User: The target is the bacterial ribonuclease VapC: MSWLLDTNVLSEPHQRTPNRKVMDWLDAQPEAEMFVCAITLGELQSGAARLPEGPKRRRLLNWLNNDLRQRFAGRILPVDERVSLAWGNLLAANWRQPLPTVDSLIAATALAHGLTLATRNTQDMARTGASLFNPWEE

The starting nanobody, numbered sequentially, is: EVQLVESGGGLVQPGGSLRLSCTASGMLLFIISMGWYRQAPGNQRELAATIKGYRDTNYADSVKGRFTISRDKNTVYLQMNSLKPEDTAVYYCHLSRLAGGLDEVDYWGQGTQVTVSS

Predicted starting complex, target first:
């Protein structure tokens, strides 16, 4: 099974007390079956860039740009034509109650590539029709 | 719990080569750096080589040009060429990562002995 990892899943390992179910799930998955949306890199960059200047900000930015991006090379999915068309269909299906833009782009990426979206926020994604998995819950 | 498992140490003649490896357990996101420190008898532990990300390397002056550090995901390697008796030490794998609310956390291996002697 192939996974699209949301920001909250990618961030769990550095929490003070990481959730054991999430860590066990991450450890059980073949890394080659894990994908990251390019938009999620933007969310990580924004979160790091909002930290005060200092060692923590520099470490997080260095990790993002010099470790994560290389580790997931070939498995970082862009918002390309295929994703954009899936996104357009998703927006049209939710015209009366618009989806948040970032969430809808991530869901469209999962739909376009036939991936299951691993995320803590399954409620926010429920209207997208993407296959969802919450590793905090069973 | 992160565990570091080293291998590749041993006895070698001067001018010889060894390749150390160290693998960290589990899928570790947020690795800041991996590296090797060494401790000869009676001395303090000192840096031999570190790598941040996959390409940002740093070497002690005493090993520059002879040692090469590289990384593949959770595994770090140290290629040691042109070994000298002065390189005799216990070599410790070191890993630092972001954890615990963006704090840097350090992990150390148990050490592997490198002995350069005729």
């Amino acid at each position: 099974m192939s996974w699209l990892l949301d920001t909250n899943v990618l961030s769990e390992p550095h929490q003070r007390t990481p959730n054991r179910k999430v860590m066990d799930w991450l450890d059980a998955q073949p890394e080659a079956e894990m994908f990251v949306c390019a938009i999620t890199l933007g969310e990580l960059q924004s979160g790091a860039a909002r930290l005060p200047e200092g060692p923590k900000r520099r470490r997080l930015l260095n990790w993002l740009n010099n470790d994560l991006r290389q580790r997931f090379a070939g498995r970082i999915l862009p918002v390309d034509e295929r994703v954009s068309l899936a996104w357009g269909n998703l927006l049209a299906a939710n015209w009366r109650q618009p989806l948040p833009t970032v969430d809808s782009l991530i869901a469209a990426t999962a739909l376009a590539h036939g991936l299951t979206l691993a995320t803590r926020n399954t409620q926010d994604m429920a209207r997208t029709g993407a296959s969802l998995f919450n590793p905090w819950e069973e | 719990e992160v565990q570091l498992v080293e291998s590749g140490g041993g006895l070698v003649q001067p001018g010889g080569s060894l390749r150390l490896s160290c693998t960290a357990s589990g899928m570790l996101l947020f690795i800041i750096s991996m590296g090797w420190y060494r401790q000869a008898p009676g001395n303090q532990r000192e840096l031999a080589a570190t790598i941040k990300g996959y390409r940002d390397t740093n070497y002690a002056d005493s090993v520059k040009g002879r040692f090469t550090i590289s990384r593949d995901k959770n595994t770090v390697y140290l290629q040691m060429n042109s070994l000298k008796p002065e390189d005799t030490a216990v070599y410790y794998c070191h890993l630092s990562r972001l954890a615990g609310g963006l704090d840097e956390v350090d992990y150390w291996g148990q050490g592997t002995q490198v002995t350069v002697s005729s």

Advisor: All structures and binding outcomes here are computed, and none has been tested experimentally.

User: With E to V at position 104, is the binder predicted to be stronger or weaker?

Advisor: Neither; it is comparable. In CDR3, E104 packs against the target's R59 and forms a salt bridge with it. Valine cannot supply that charge, but the variant's pose is too uncertain to show what compensates. The starting design remains the reference.

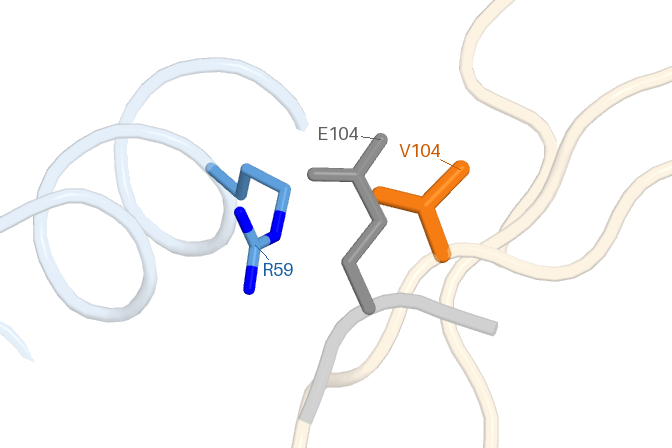
E to V at position 104 near target R59, with the old side chain gray, the new orange and target residues blue. These views use one predicted model apiece and draw its polar contacts as dashes; the text follows the consensus of the predictions, so the two can differ.

User: Do L to W at position 28 and F to A at position 30 hurt predicted binding?

Advisor: No, they are essentially neutral. In CDR1, W28 trades a backbone hydrogen bond to target R71 for packing against L26, M34, R71 and F72. F30 touches target L10, H14, L60 and W63, whereas little A30 reaches only P13. Gains and losses may cancel, and neither swap stays.

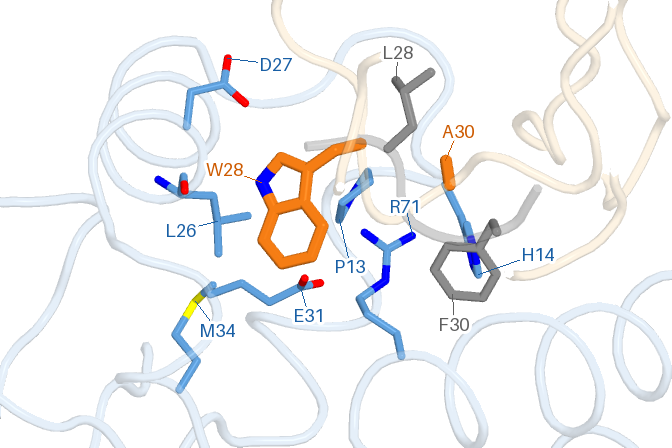
The swaps at 28 and 30 near target P13, H14, L26, M34 and R71.

User: Describe the affinity change from Y to F at position 54 with A to G at position 99.

Advisor: Predicted affinity holds steady. Y54, in CDR2, rests against target D67 and Q70, while A99 grazes P13, H14 and Q15. The hydroxyl and methyl seem dispensable here, though the new pose is unreliable. The reference stands.

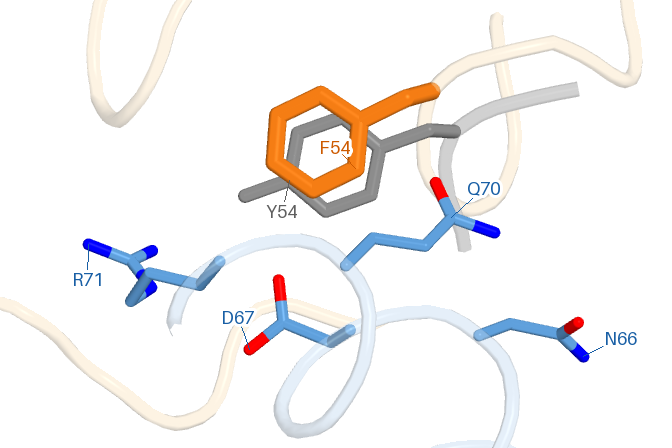
Y to F at position 54 near target N66, D67, Q70 and R71.

User: Could G to I at position 26, F to K at position 30 and E to R at position 104 tighten the hold?

Advisor: No, the predicted hold is looser, so they are dropped. G26 only skims target D27. Without a dependable pose, I can only infer that K30 brings charge into a largely hydrophobic patch and R104 repels target R59. No single swap can be blamed.

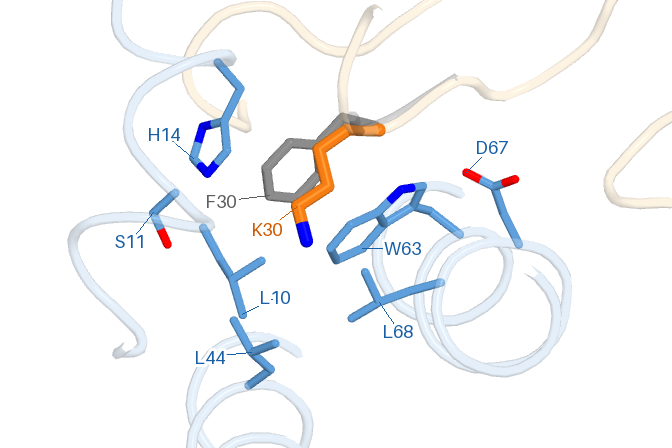
F to K at position 30, overlaid on the reference pose, near target L10, H14 and W63.

User: Does Y to D at position 54 gain or lose affinity?

Advisor: It loses predicted affinity and is discarded. The pose is uncertain, but aspartate removes the ring lying against target D67 and Q70, and may repel D67.

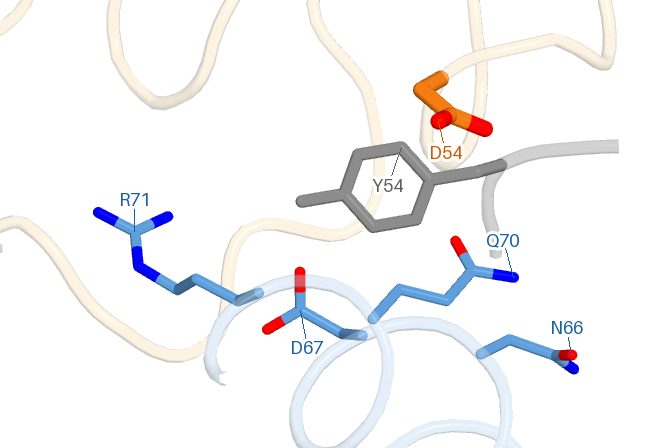
Y to D at position 54 near target D67, Q70 and R71.

User: Would G to P at position 53 make a stronger or weaker binder?

Advisor: Weaker, by prediction, so glycine stays. G53 brushes target N66. Proline may force an awkward backbone shape on CDR2, though no trustworthy pose confirms this.

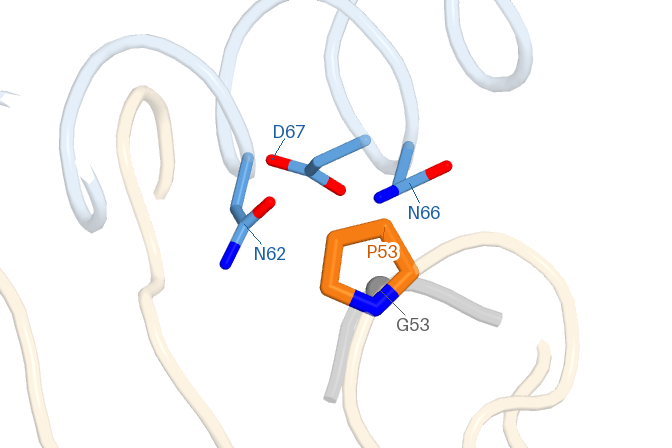
G to P at position 53, overlaid on the reference pose, near target N62, N66 and D67.

User: Before I order R to M at position 97, does it hurt binding?

Advisor: No, it is predicted to be neutral. R97 hardly reaches target P13, and methionine makes no lasting contact. Elsewhere, CDR1 gains packing on target L26 and F72 but loses its backbone bond to R71. The reference is unchanged.

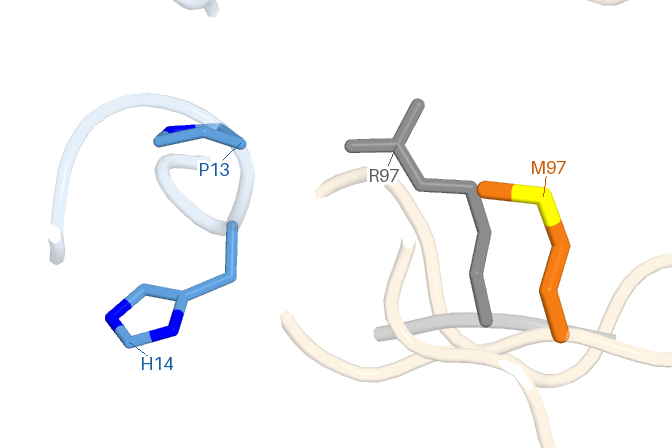
R to M at position 97 near target P13 and H14.

User: What happens to affinity with L to T at position 28?

Advisor: Predicted affinity rises, making this the reference. T28 keeps the backbone hydrogen bond to target R71. The binder's L29 gains one to target W63, while its M27 shifts from target E31 and M34 to M23 and L26. The smaller, polar threonine may let the loop settle differently.

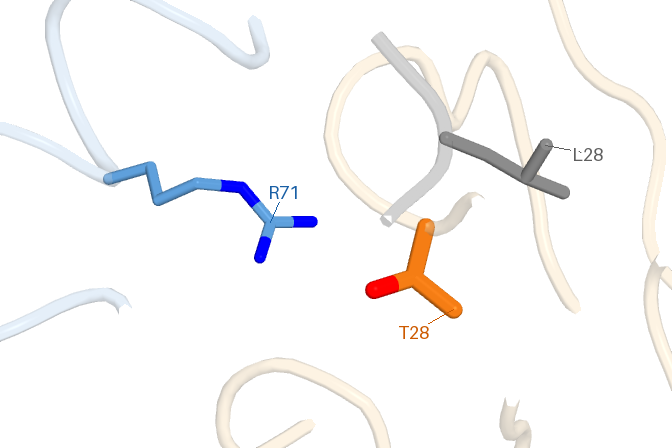
L to T at position 28 beside target R71.

User: Could A to G at position 99 alone give a tighter hold?

Advisor: No, the modelled hold stays similar, and alanine remains. Both residues just skim target P13 and H14, suggesting the methyl adds little.

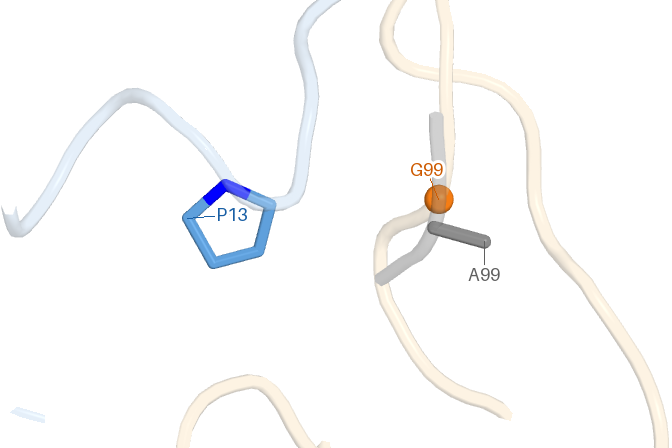
A to G at position 99 beside target P13.

User: Do L to Y at position 98 and L to P at position 102 gain or lose affinity?

Advisor: They lose much predicted affinity and are dropped. L98 nestles against target H14, R59, L60 and W63. L102 contacts H14, K56 and L60, and its backbone hydrogen-bonds to R59. Tyrosine may crowd the site and proline may distort the loop, but the pose is unresolved and their effects are inseparable.

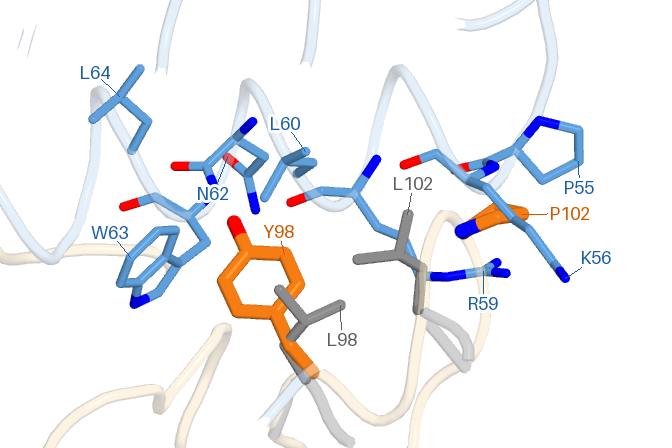
The swaps at 98 and 102, overlaid on the reference pose, near target K56, R59, L60 and W63.

User: Is the binder stronger or weaker with E to D at position 104?

Advisor: Far weaker in the prediction, so glutamate stays. In this reference, E104 packs against target R59 without a salt bridge. Aspartate keeps the charge but offers less nonpolar surface, which may matter, although the variant has no reliable pose.

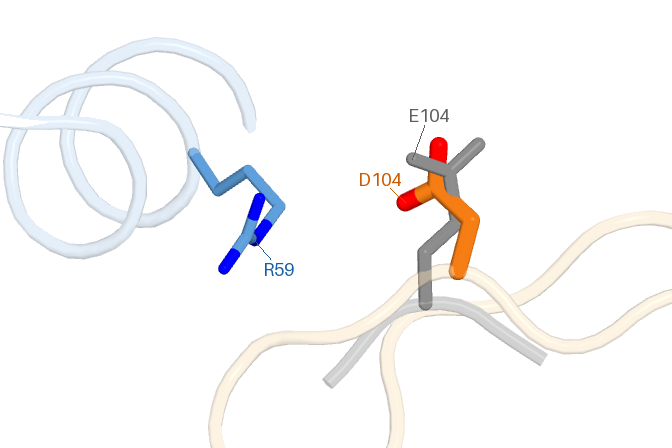
E to D at position 104 beside target R59.

User: Does Y to R at position 54 hurt binding?

Advisor: Yes, predicted binding suffers, and tyrosine stays. Y54 now lies against target Q70 and R71. The new pose is doubtful, but with aspartate also unfavorable, this spot seems to prefer an uncharged ring.

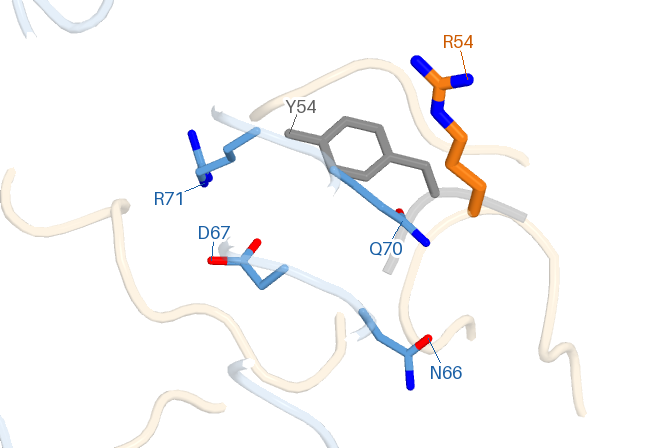
Y to R at position 54 near target D67, Q70 and R71.

User: How does affinity respond to I to W at position 31?

Advisor: Predicted affinity falls sharply, and the swap is dropped. I31 lightly touches target W63, D67 and R71. Tryptophan may be too bulky for that space, though its placement is uncertain.

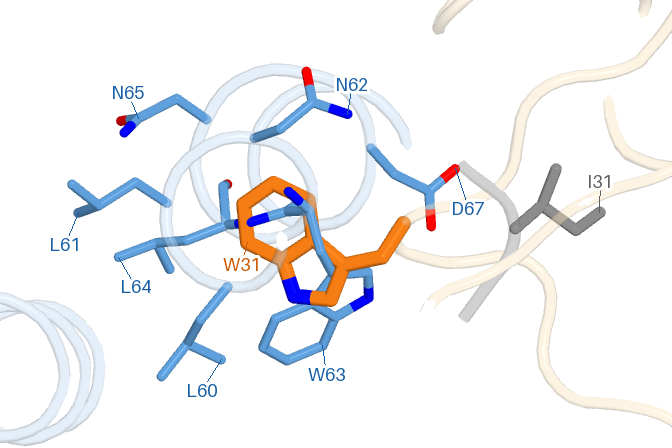
I to W at position 31, overlaid on the reference pose, near target L60, W63 and D67.

User: Could F to Y at position 30 with G to D at position 101 tighten the hold?

Advisor: Yes, the predicted hold is tighter, and both enter the reference. Y30 retains packing on target P13, H14 and W63, and adds packing and a hydrogen bond to L10, the bond going to its backbone. D101 keeps the backbone bonds to target H14 and Q15, touches R16 and forms a salt bridge with K56. Either swap could be responsible.

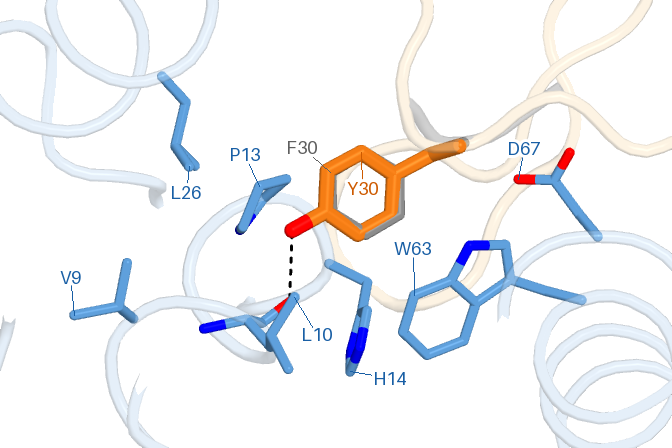
F to Y at position 30 near target L10, P13, H14 and W63.

User: On this reference, does E to V at position 104 gain or lose affinity?

Advisor: It gains predicted affinity and is kept. Valine packs against target R59 as glutamate does, while the binder's I32 loses contact with R59, so contacts don't explain the gain. The same swap is neutral in the opening round, where glutamate has a salt bridge to give up.

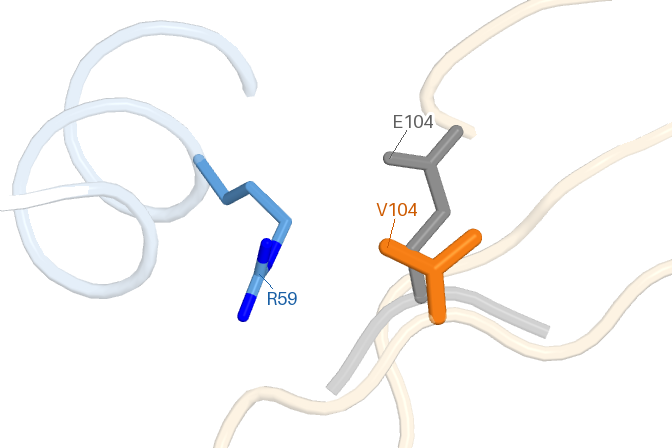
E to V at position 104 beside target R59.

User: Would G to S at position 53 with T to K at position 57 bind more strongly or weakly?

Advisor: More weakly, by prediction, so neither is adopted. S53 makes fuller contact with target N66, and position 57 stays clear of the target. The binder's D101 gains a salt bridge to target R16, while its L102 loses a backbone bond to H14. These changes don't clearly explain the decline.

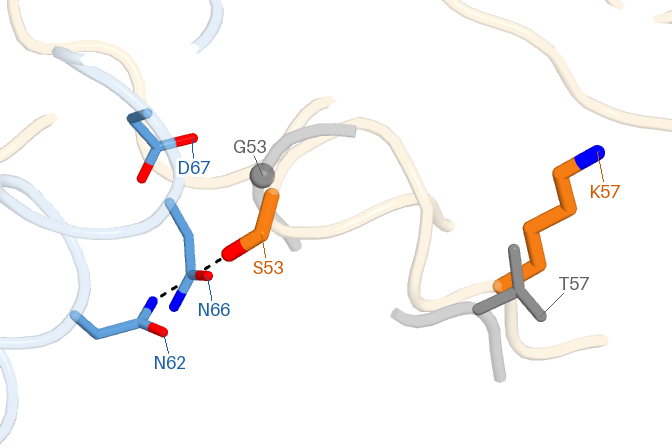
The swaps at 53 and 57, with target N62, N66 and D67.

User: Do G to S at position 53, A to G at position 99 and D to P at position 106 hurt binding?

Advisor: No, they greatly help predicted binding and become the reference. S53 again meets target N66, G99 still skims P13 and H14, and position 106 makes no steady contact. The binder's M27 and I32 gain packing on target P13 and W63 respectively, and its Y54 hydrogen-bonds to R71. Its framework R71 loses a salt bridge to target D67, and L102 again loses the H14 backbone bond. Proline might stiffen CDR3 helpfully, but no swap is isolated.

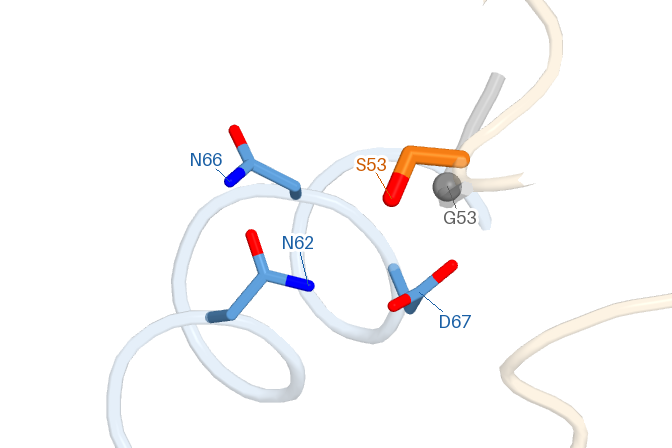
G to S at position 53 near target N62, N66 and D67.

User: Which design is best overall, and what does this target want?

Advisor: This last reference, with a confidently modelled interface and far better predicted binding than the start: EVQLVESGGGLVQPGGSLRLSCTASGMTLYIISMGWYRQAPGNQRELAATIKSYRDTNYADSVKGRFTISRDKNTVYLQMNSLKPEDTAVYYCHLSRLGGDLDVVPYWGQGTQVTVSS

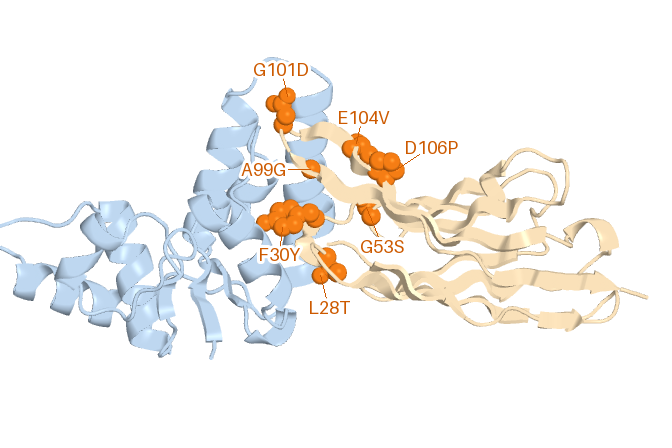
The final complex, target pale blue and binder pale orange, with changed side chains as orange spheres.

The predictions favor hydrophobic and aromatic packing around target P13, H14, L60 and W63, supplied by the binder's Y30, L98 and L102. They favor threonine at 28, an uncharged ring at 54 beside target Q70 and R71, and valine at 104 against R59. Aspartate at 101 complements target K56, while the backbone at 100 and 101 pairs with target P13 to Q15. S53, G99 and P106 are supported only as a group.

They disfavor charge at 54, proline at 53, tryptophan at 31 and aspartate at 104. Lysine at 30, arginine at 104, and replacing the CDR3 leucines with tyrosine and proline also look risky, though these appear only in combinations.